The target is a phage gp6-like head-tail connector protein from Eubacteriales.

Target sequence: MGTMIDEILEELTIELEVTEDSDIALLTSKIKGAIREVKLARKYKGKTDTYIEEDIQSYYSNIKNLAAYDFCLVGGEFQTSHSENGISRSFADRNDCFDGVLPIAEIN

The site spans several helices and their adjoining loops, mixing hydrophobic side chains with charged ones, mostly acidic. The binder is a nanobody, numbered sequentially rather than by an antibody scheme.

Starting nanobody: QVQLQESGGGLVQAGGSLRLSCAASGSISKYYGITWYRQAPGKQREWVATMLGKSITFYASSVEGRFTLSRDNAKNTVYLQMNSLKPEDTAVYYCNLYQRGTDYWGQGTQVTVSS

Modelled complex:
Amino acid sequence: MGTMIDEILEELTIELEVTEDSDIALLTSKIKGAIREVKLARKYKGKTDTYIEEDIQSYYSNIKNLAAYDFCLVGGEFQTSHSENGISRSFADRNDCFDGVLPIAEIN
Amino acid sequence: QVQLQESGGGLVQAGGSLRLSCAASGSISKYYGITWYRQAPGKQREWVATMLGKSITFYASSVEGRFTLSRDNAKNTVYLQMNSLKPEDTAVYYCNLYQRGTDYWGQGTQVTVSS
Repeated sequence: MGTMIDEILEELTIELEVTEDSDIALLTSKIKGAIREVKLARKYKGKTDTYIEEDIQSYYSNIKNLAAYDFCLVGGEFQTSHSENGISRSFADRNDCFDGVLPIAEIN
Repeated sequence: QVQLQESGGGLVQAGGSLRLSCAASGSISKYYGITWYRQAPGKQREWVATMLGKSITFYASSVEGRFTLSRDNAKNTVYLQMNSLKPEDTAVYYCNLYQRGTDYWGQGTQVTVSS
């Protein structure tokens, strides 16, 4: 898990040209948040830490994209978007970051 | 102050391709999103695609697989490659540059897809 955070942080600092320490700290926070949200979406109830650590690697791109989204788009003031709980959105749908992130189900 | 100019619009037959350009001038900072929107007559402006940084892209489901964003190494121009165009893609296309709470808009370029 720490290795994934470090890898995503390295990629995103290059991709987004982040150099300031305060922005690196913010980006790190967004990466940690993205991991938490993807874990919640996967519904790992009853799974071991080893299982979760291995499985979450399959969602590296989802986590990276969500962290970038939240760093670049949601962190600033923005007055228009999709309506959700009274908030409008005028750019990329944040839910697109969860494409392919489905709850774990037991399938026979 | 950032100024945006779209270009590359025109008339094309269904199934054809166009490449739109969004050229930015002025002081451009890091951490920005470049987004394409479109507006057909009588409709609300619709989100099409967003690029964050150099390569992170998002697409509306209606254009995914057909439209591709790319960015010039100079970082002043973003392209929207539009393939397999359909009549429902007919609209004025606007580029938007978003920089942490600040929006800049171009004037738009007309795309018309004839059946």

At the outset, the binder's CDR2 lies against target E15, E17 and the helix bearing Y69 and L73, while CDR1 and CDR3 both reach target D23. All structures and outcomes here come from computer prediction, not laboratory measurement.

## Design 1: position 54

Q: What does K54→H do in the binder's CDR2?

A: The design ranks about level with the start, which remains the current lead. Histidine rests against target E15, giving up lysine's backbone hydrogen bond to that residue and its salt bridge with target E17. The bridge seems dispensable, though a new hydrogen bond from binder K30 to target T19 may compensate.

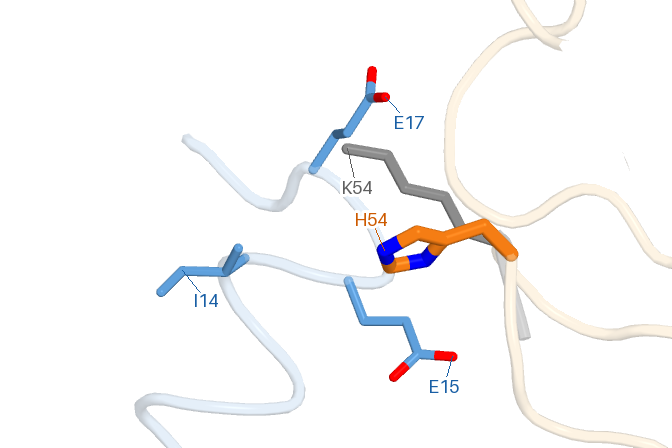
K54→H beside target E15 and E17, with the old side chain gray, the new one orange and target residues blue. In every panel, a dashed line is a polar contact in that particular model; the text follows the consensus of the predictions, so the two can differ.

## Design 2: positions 54 and 98

Q: How does K54→R/Y98→R, spanning CDR2 and CDR3, fare?

A: The pair is predicted to improve binding and becomes the current lead. In a shifted pose, binder R54 makes a backbone-to-backbone hydrogen bond with target E15 and touches E17 without a salt bridge. Binder R98 keeps tyrosine's contact with target L73 but sits near the like-charged target R89. This design alone cannot show which change matters.

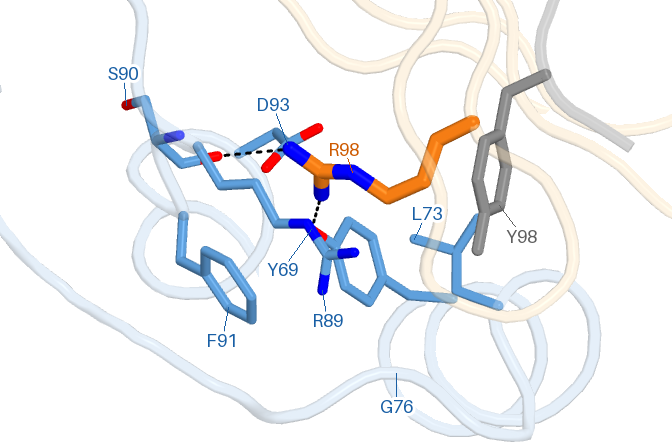
Y98→R with target Y69, L73, R89, F91 and D93.

## Design 3: position 54

Q: What happens with the reversal R54→K?

A: Predicted binding is essentially unchanged, so the current lead keeps R54. Lysine recovers the salt bridge with target E17 to no evident benefit. Since this design differs from the start only by Y98→R, that change appears to account for the earlier gain.

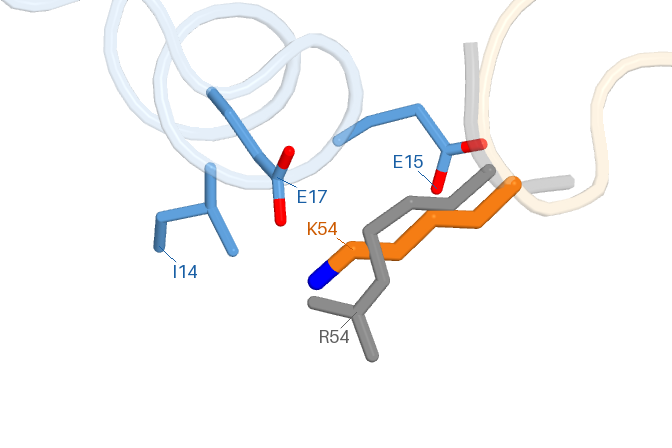
R54→K near target I14, E15 and E17.

## Design 4: position 103

Q: What comes of D103→E in CDR3?

A: It is predicted to boost binding and is carried forward. Glutamate keeps aspartate's salt bridge with target R89 while packing less against it, and binder R98 no longer sits close to that positive charge. Binder R100 also gains a hydrogen bond to the backbone of target F71. The longer acid may allow better spacing of the charges.

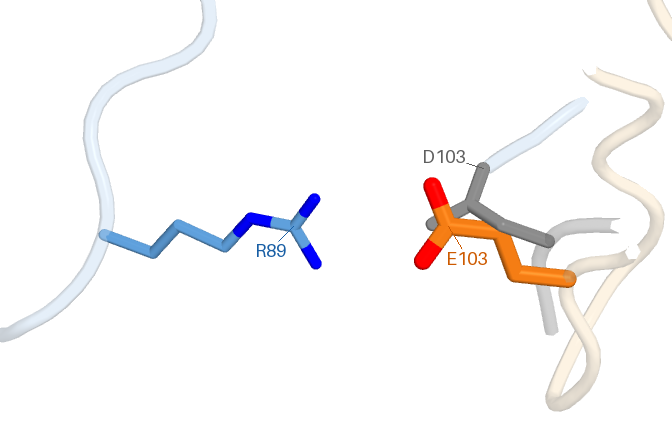
D103→E beside target R89.

## Design 5: positions 32 and 58

Q: How does the model judge Y32→H/F58→Y, in CDR1 and CDR2?

A: This design ranks far lower, and neither change is kept. In the current lead, binder Y32 only grazes target C72 and L73, while binder F58 lies against target N65, Y69 and C97. The altered nanobody cannot be placed reliably, so there are no new contacts to interpret, and neither change can be singled out.

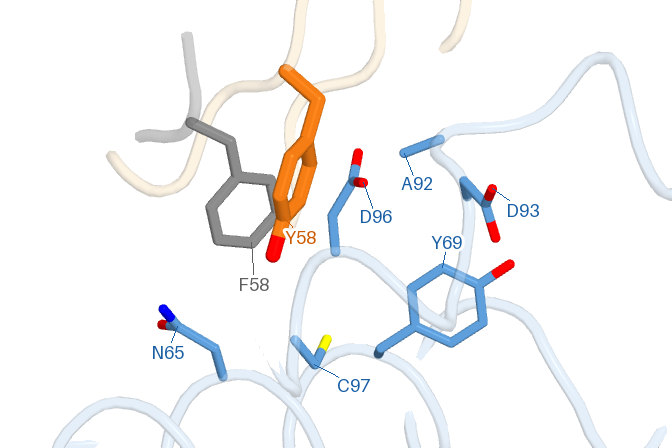
F58→Y with target N65, Y69, D93 and C97.

## Design 6: position 98

Q: What is the effect of R98→G in CDR3?

A: It is expected to hurt, and the current lead stands. There, binder R98 forms a salt bridge with target D93, hydrogen-bonds to Y69 and lies against L73 and F91. Glycine, lacking a side chain, scarcely reaches target C72 and L73. Target R89 also loses its bridge to binder E103, and new hydrogen bonds from binder T35 and N96 apparently fail to compensate.

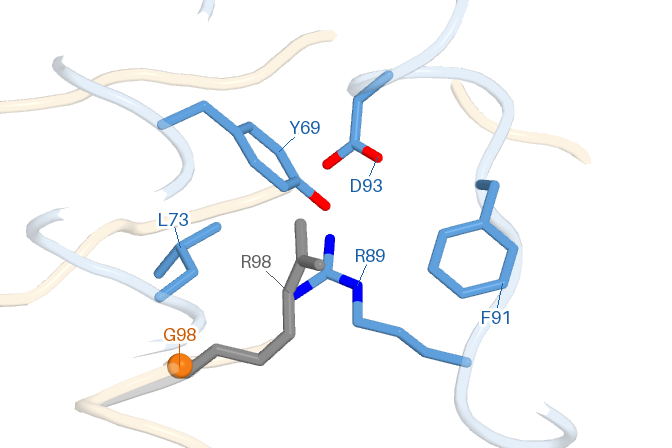
R98→G with target Y69, L73, R89, F91 and D93.

## Design 7: position 59

Q: Where does Y59→N in CDR2 leave the design?

A: It ranks about the same, and the change is not adopted. Both tyrosine and asparagine merely brush target D96, suggesting that this position contributes little to the interface.

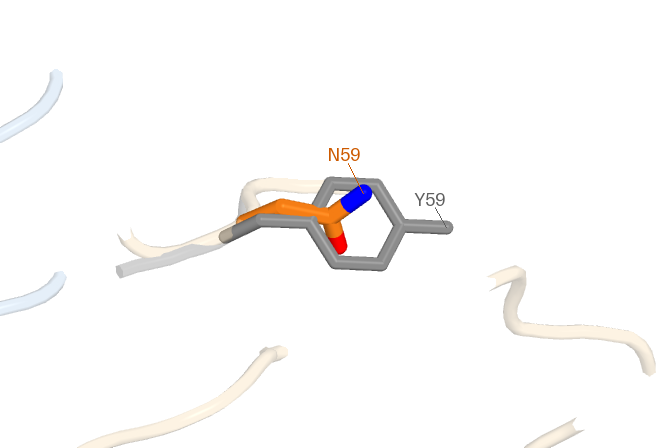
Y59→N, with no target residue near enough to draw.

## Design 8: position 52

Q: What does L52→I do in CDR2?

A: It is expected neither to help nor to hurt, so leucine stays. Isoleucine still covers target Y69, C72 and L73, though it loses A68, and binder R54 and S55 gain backbone hydrogen bonds to target E15. This largely hydrophobic patch seems to accept either isomer.

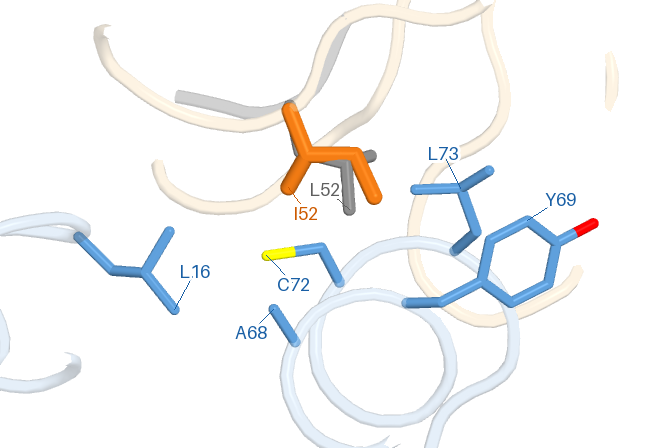
L52→I against target A68, Y69, C72 and L73.

## Design 9: position 32

Q: How does Y32→N in CDR1 turn out?

A: The design is far less likely to bind, by the model, and is set aside. Tyrosine's faint contact with target C72 and L73 gives way to asparagine touching target L16 and hydrogen-bonding to its backbone. The pose shifts, binder K30 loses its hydrogen bonds to target E17 and T19, and binder Y31 leaves target V18. Tyrosine may therefore support the shape of CDR1 despite making little contact itself.

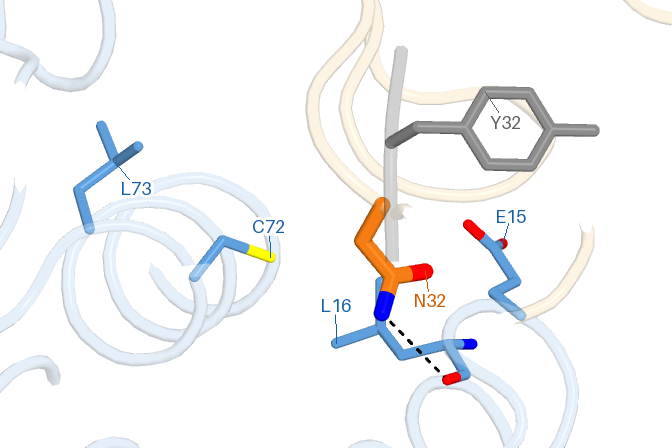
Y32→N with target L16, C72 and L73.

## Design 10: position 53

Q: What follows from G53→A in CDR2?

A: The design ranks higher and becomes the current lead. Direct contacts explain little: glycine skims target L16, and alanine only skims E15 and L16. Nearby, however, binder S55 gains a hydrogen bond to target E15, binder I56 meets target A68, and binder F58 meets target D93. Alanine, being less flexible than glycine, may settle the loop into a better fit.

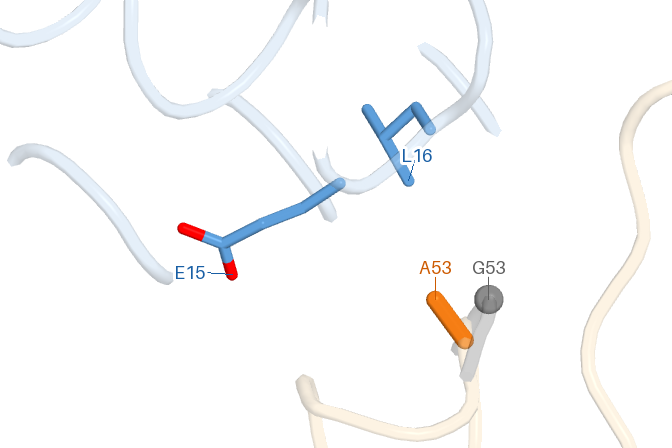
G53→A beside target E15 and L16.

## Design 11: position 98

Q: How does R98→L compare with the current lead?

A: It is predicted to impair binding severely and is dropped. Leucine preserves the packing against target L73 and F91 but can form neither the hydrogen bond to Y69 nor the salt bridge with D93. Binder F58 and R100 lose contacts too. Hydrophobic contact alone appears insufficient here.

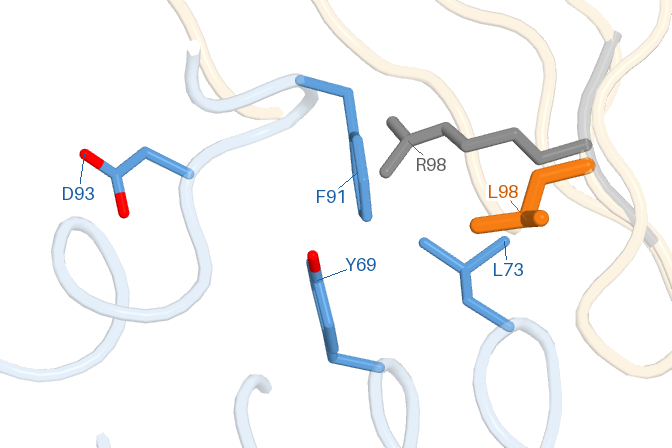
R98→L with target Y69, L73, F91 and D93.

## Design 12: position 58

Q: What does F58→N do in CDR2?

A: The model ranks it far lower, so phenylalanine remains. The ring spreads across target N65, Y69, D93 and C97, whereas asparagine hardly reaches N65 and D96. Binder I56 also loses target A68. A small polar side chain probably leaves too much of this surface uncovered.

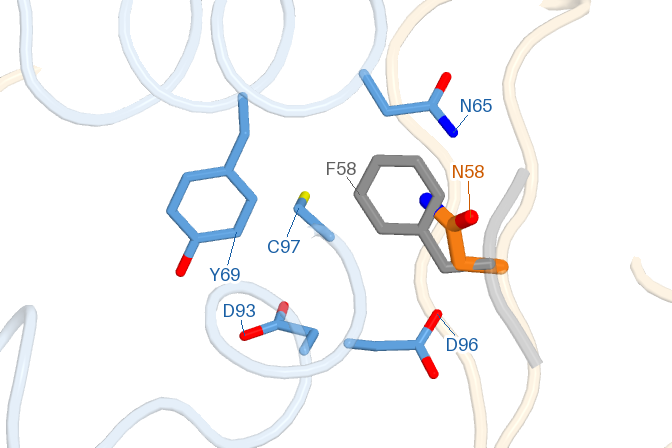
F58→N with target N65, Y69, D93, D96 and C97.

## Design 13: position 100

Q: What is the outcome of R100→Y in CDR3?

A: The change is predicted to diminish binding sharply and is not kept. Arginine hydrogen-bonds to the backbone of target F71 and rests on V74 and G75, at the end of a helix, where a flexible, positive donor is plausibly well suited. The tyrosine design yields no trustworthy pose, so the cause remains uncertain.

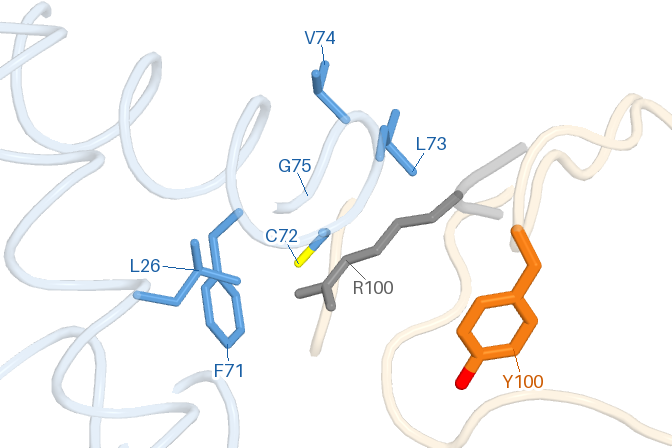
R100→Y laid onto the earlier design's pose, with target F71, V74 and G75.

## Design 14: position 50

Q: How does T50→I in CDR2 fare?

A: It is expected to hurt greatly, and threonine is retained. Threonine touches target D93 and hydrogen-bonds to it, while isoleucine, with no hydroxyl, contacts target A92 instead. The pose moves, and binder K30 and Y31 lose their contacts with target E17, V18 and T19. A small hydrogen-bond donor seems to suit this spot beside an acid.

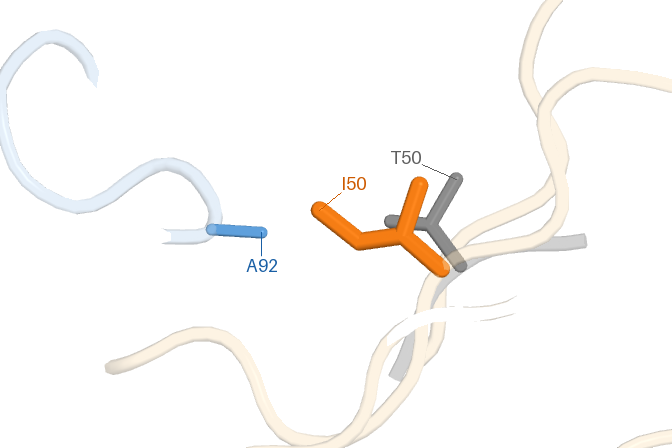
T50→I near target A92, with the old binder laid onto the new pose.

## Design 15: position 98

Q: What does R98→G do now that the binder carries A53?

A: This design ranks far lower, leaving the current lead in place. Arginine's contacts with target Y69, L73, F91 and D93 again shrink to a light touch on C72 and L73. This time the pose shifts, and binder I56 leaves target L16 and A68, which may explain the larger setback. A new salt bridge from binder R100 to target D23 does not rescue it.

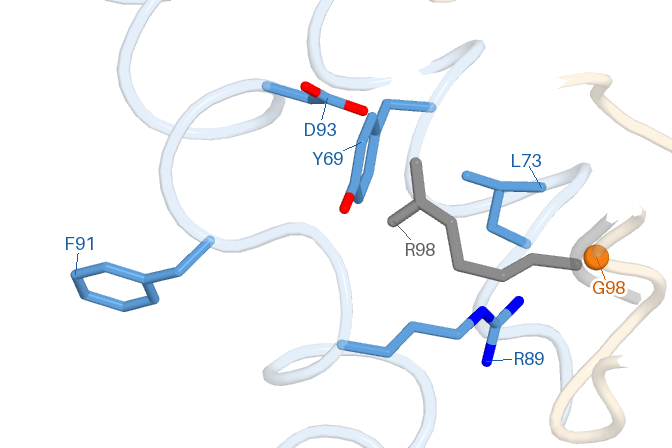
R98→G in the A53 binder, with target Y69, L73, F91 and D93.

## Design 16: position 56

Q: What comes of I56→Y in CDR2?

A: By the model, the design is much less likely to bind, so isoleucine stays. Tyrosine keeps the contacts with target E15, L16 and A68 and adds L12, K64 and N65. Yet binder W47 loses target A92, binder F58 loses target Y69, and binder S55 loses its hydrogen bond to target E15. The larger ring may gain its contacts by displacing its neighbours.

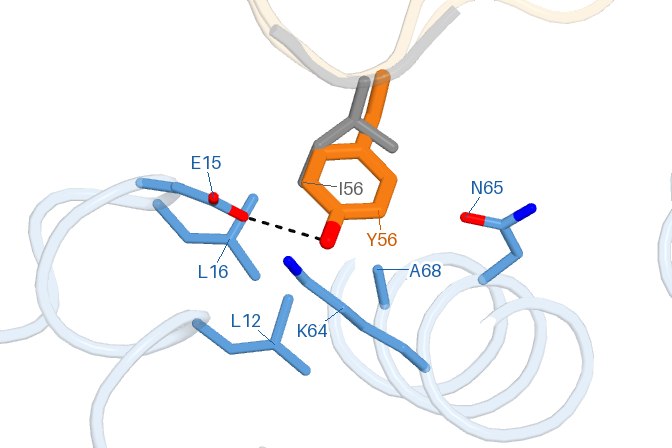
I56→Y with target L12, E15, L16, K64, N65 and A68.

## What the target wants

The best overall is design 10, which carries G53→A/K54→R/Y98→R/D103→E. It ranks far higher than the start, and its interface is predicted with confidence.

Final nanobody: QVQLQESGGGLVQAGGSLRLSCAASGSISKYYGITWYRQAPGKQREWVATMLARSITFYASSVEGRFTLSRDNAKNTVYLQMNSLKPEDTAVYYCNLRQRGTEYWGQGTQVTVSS

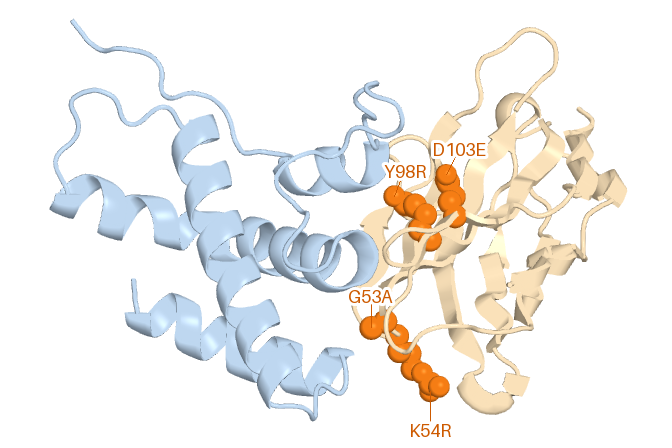
The final complex, with the target pale blue, the binder pale orange and side chains that differ from the start as orange spheres.

In CDR3, the predictions favor arginine at 98, which combines packing on target L73 and F91 with polar bonds to Y69 and D93. They also favor binder R100 against the backbone of target F71, and glutamate over aspartate at 103, opposite target R89.

In CDR2, they favor threonine at 50 beside target D93, leucine or isoleucine at 52 on the hydrophobic helix face, alanine at 53, a compact hydrophobe such as isoleucine at 56, and phenylalanine at 58. In CDR1, binder K30 and Y31 engage the target between E17 and D23, apparently supported by binder Y32. Binder positions 54 and 59 tolerate the changes tried.

The predictions argue against glycine or leucine at binder position 98, tyrosine at 56 or 100, isoleucine at 50, and asparagine at 32 or 58. Extra contacts at one position appear to be worth little when they cost the surrounding residues theirs.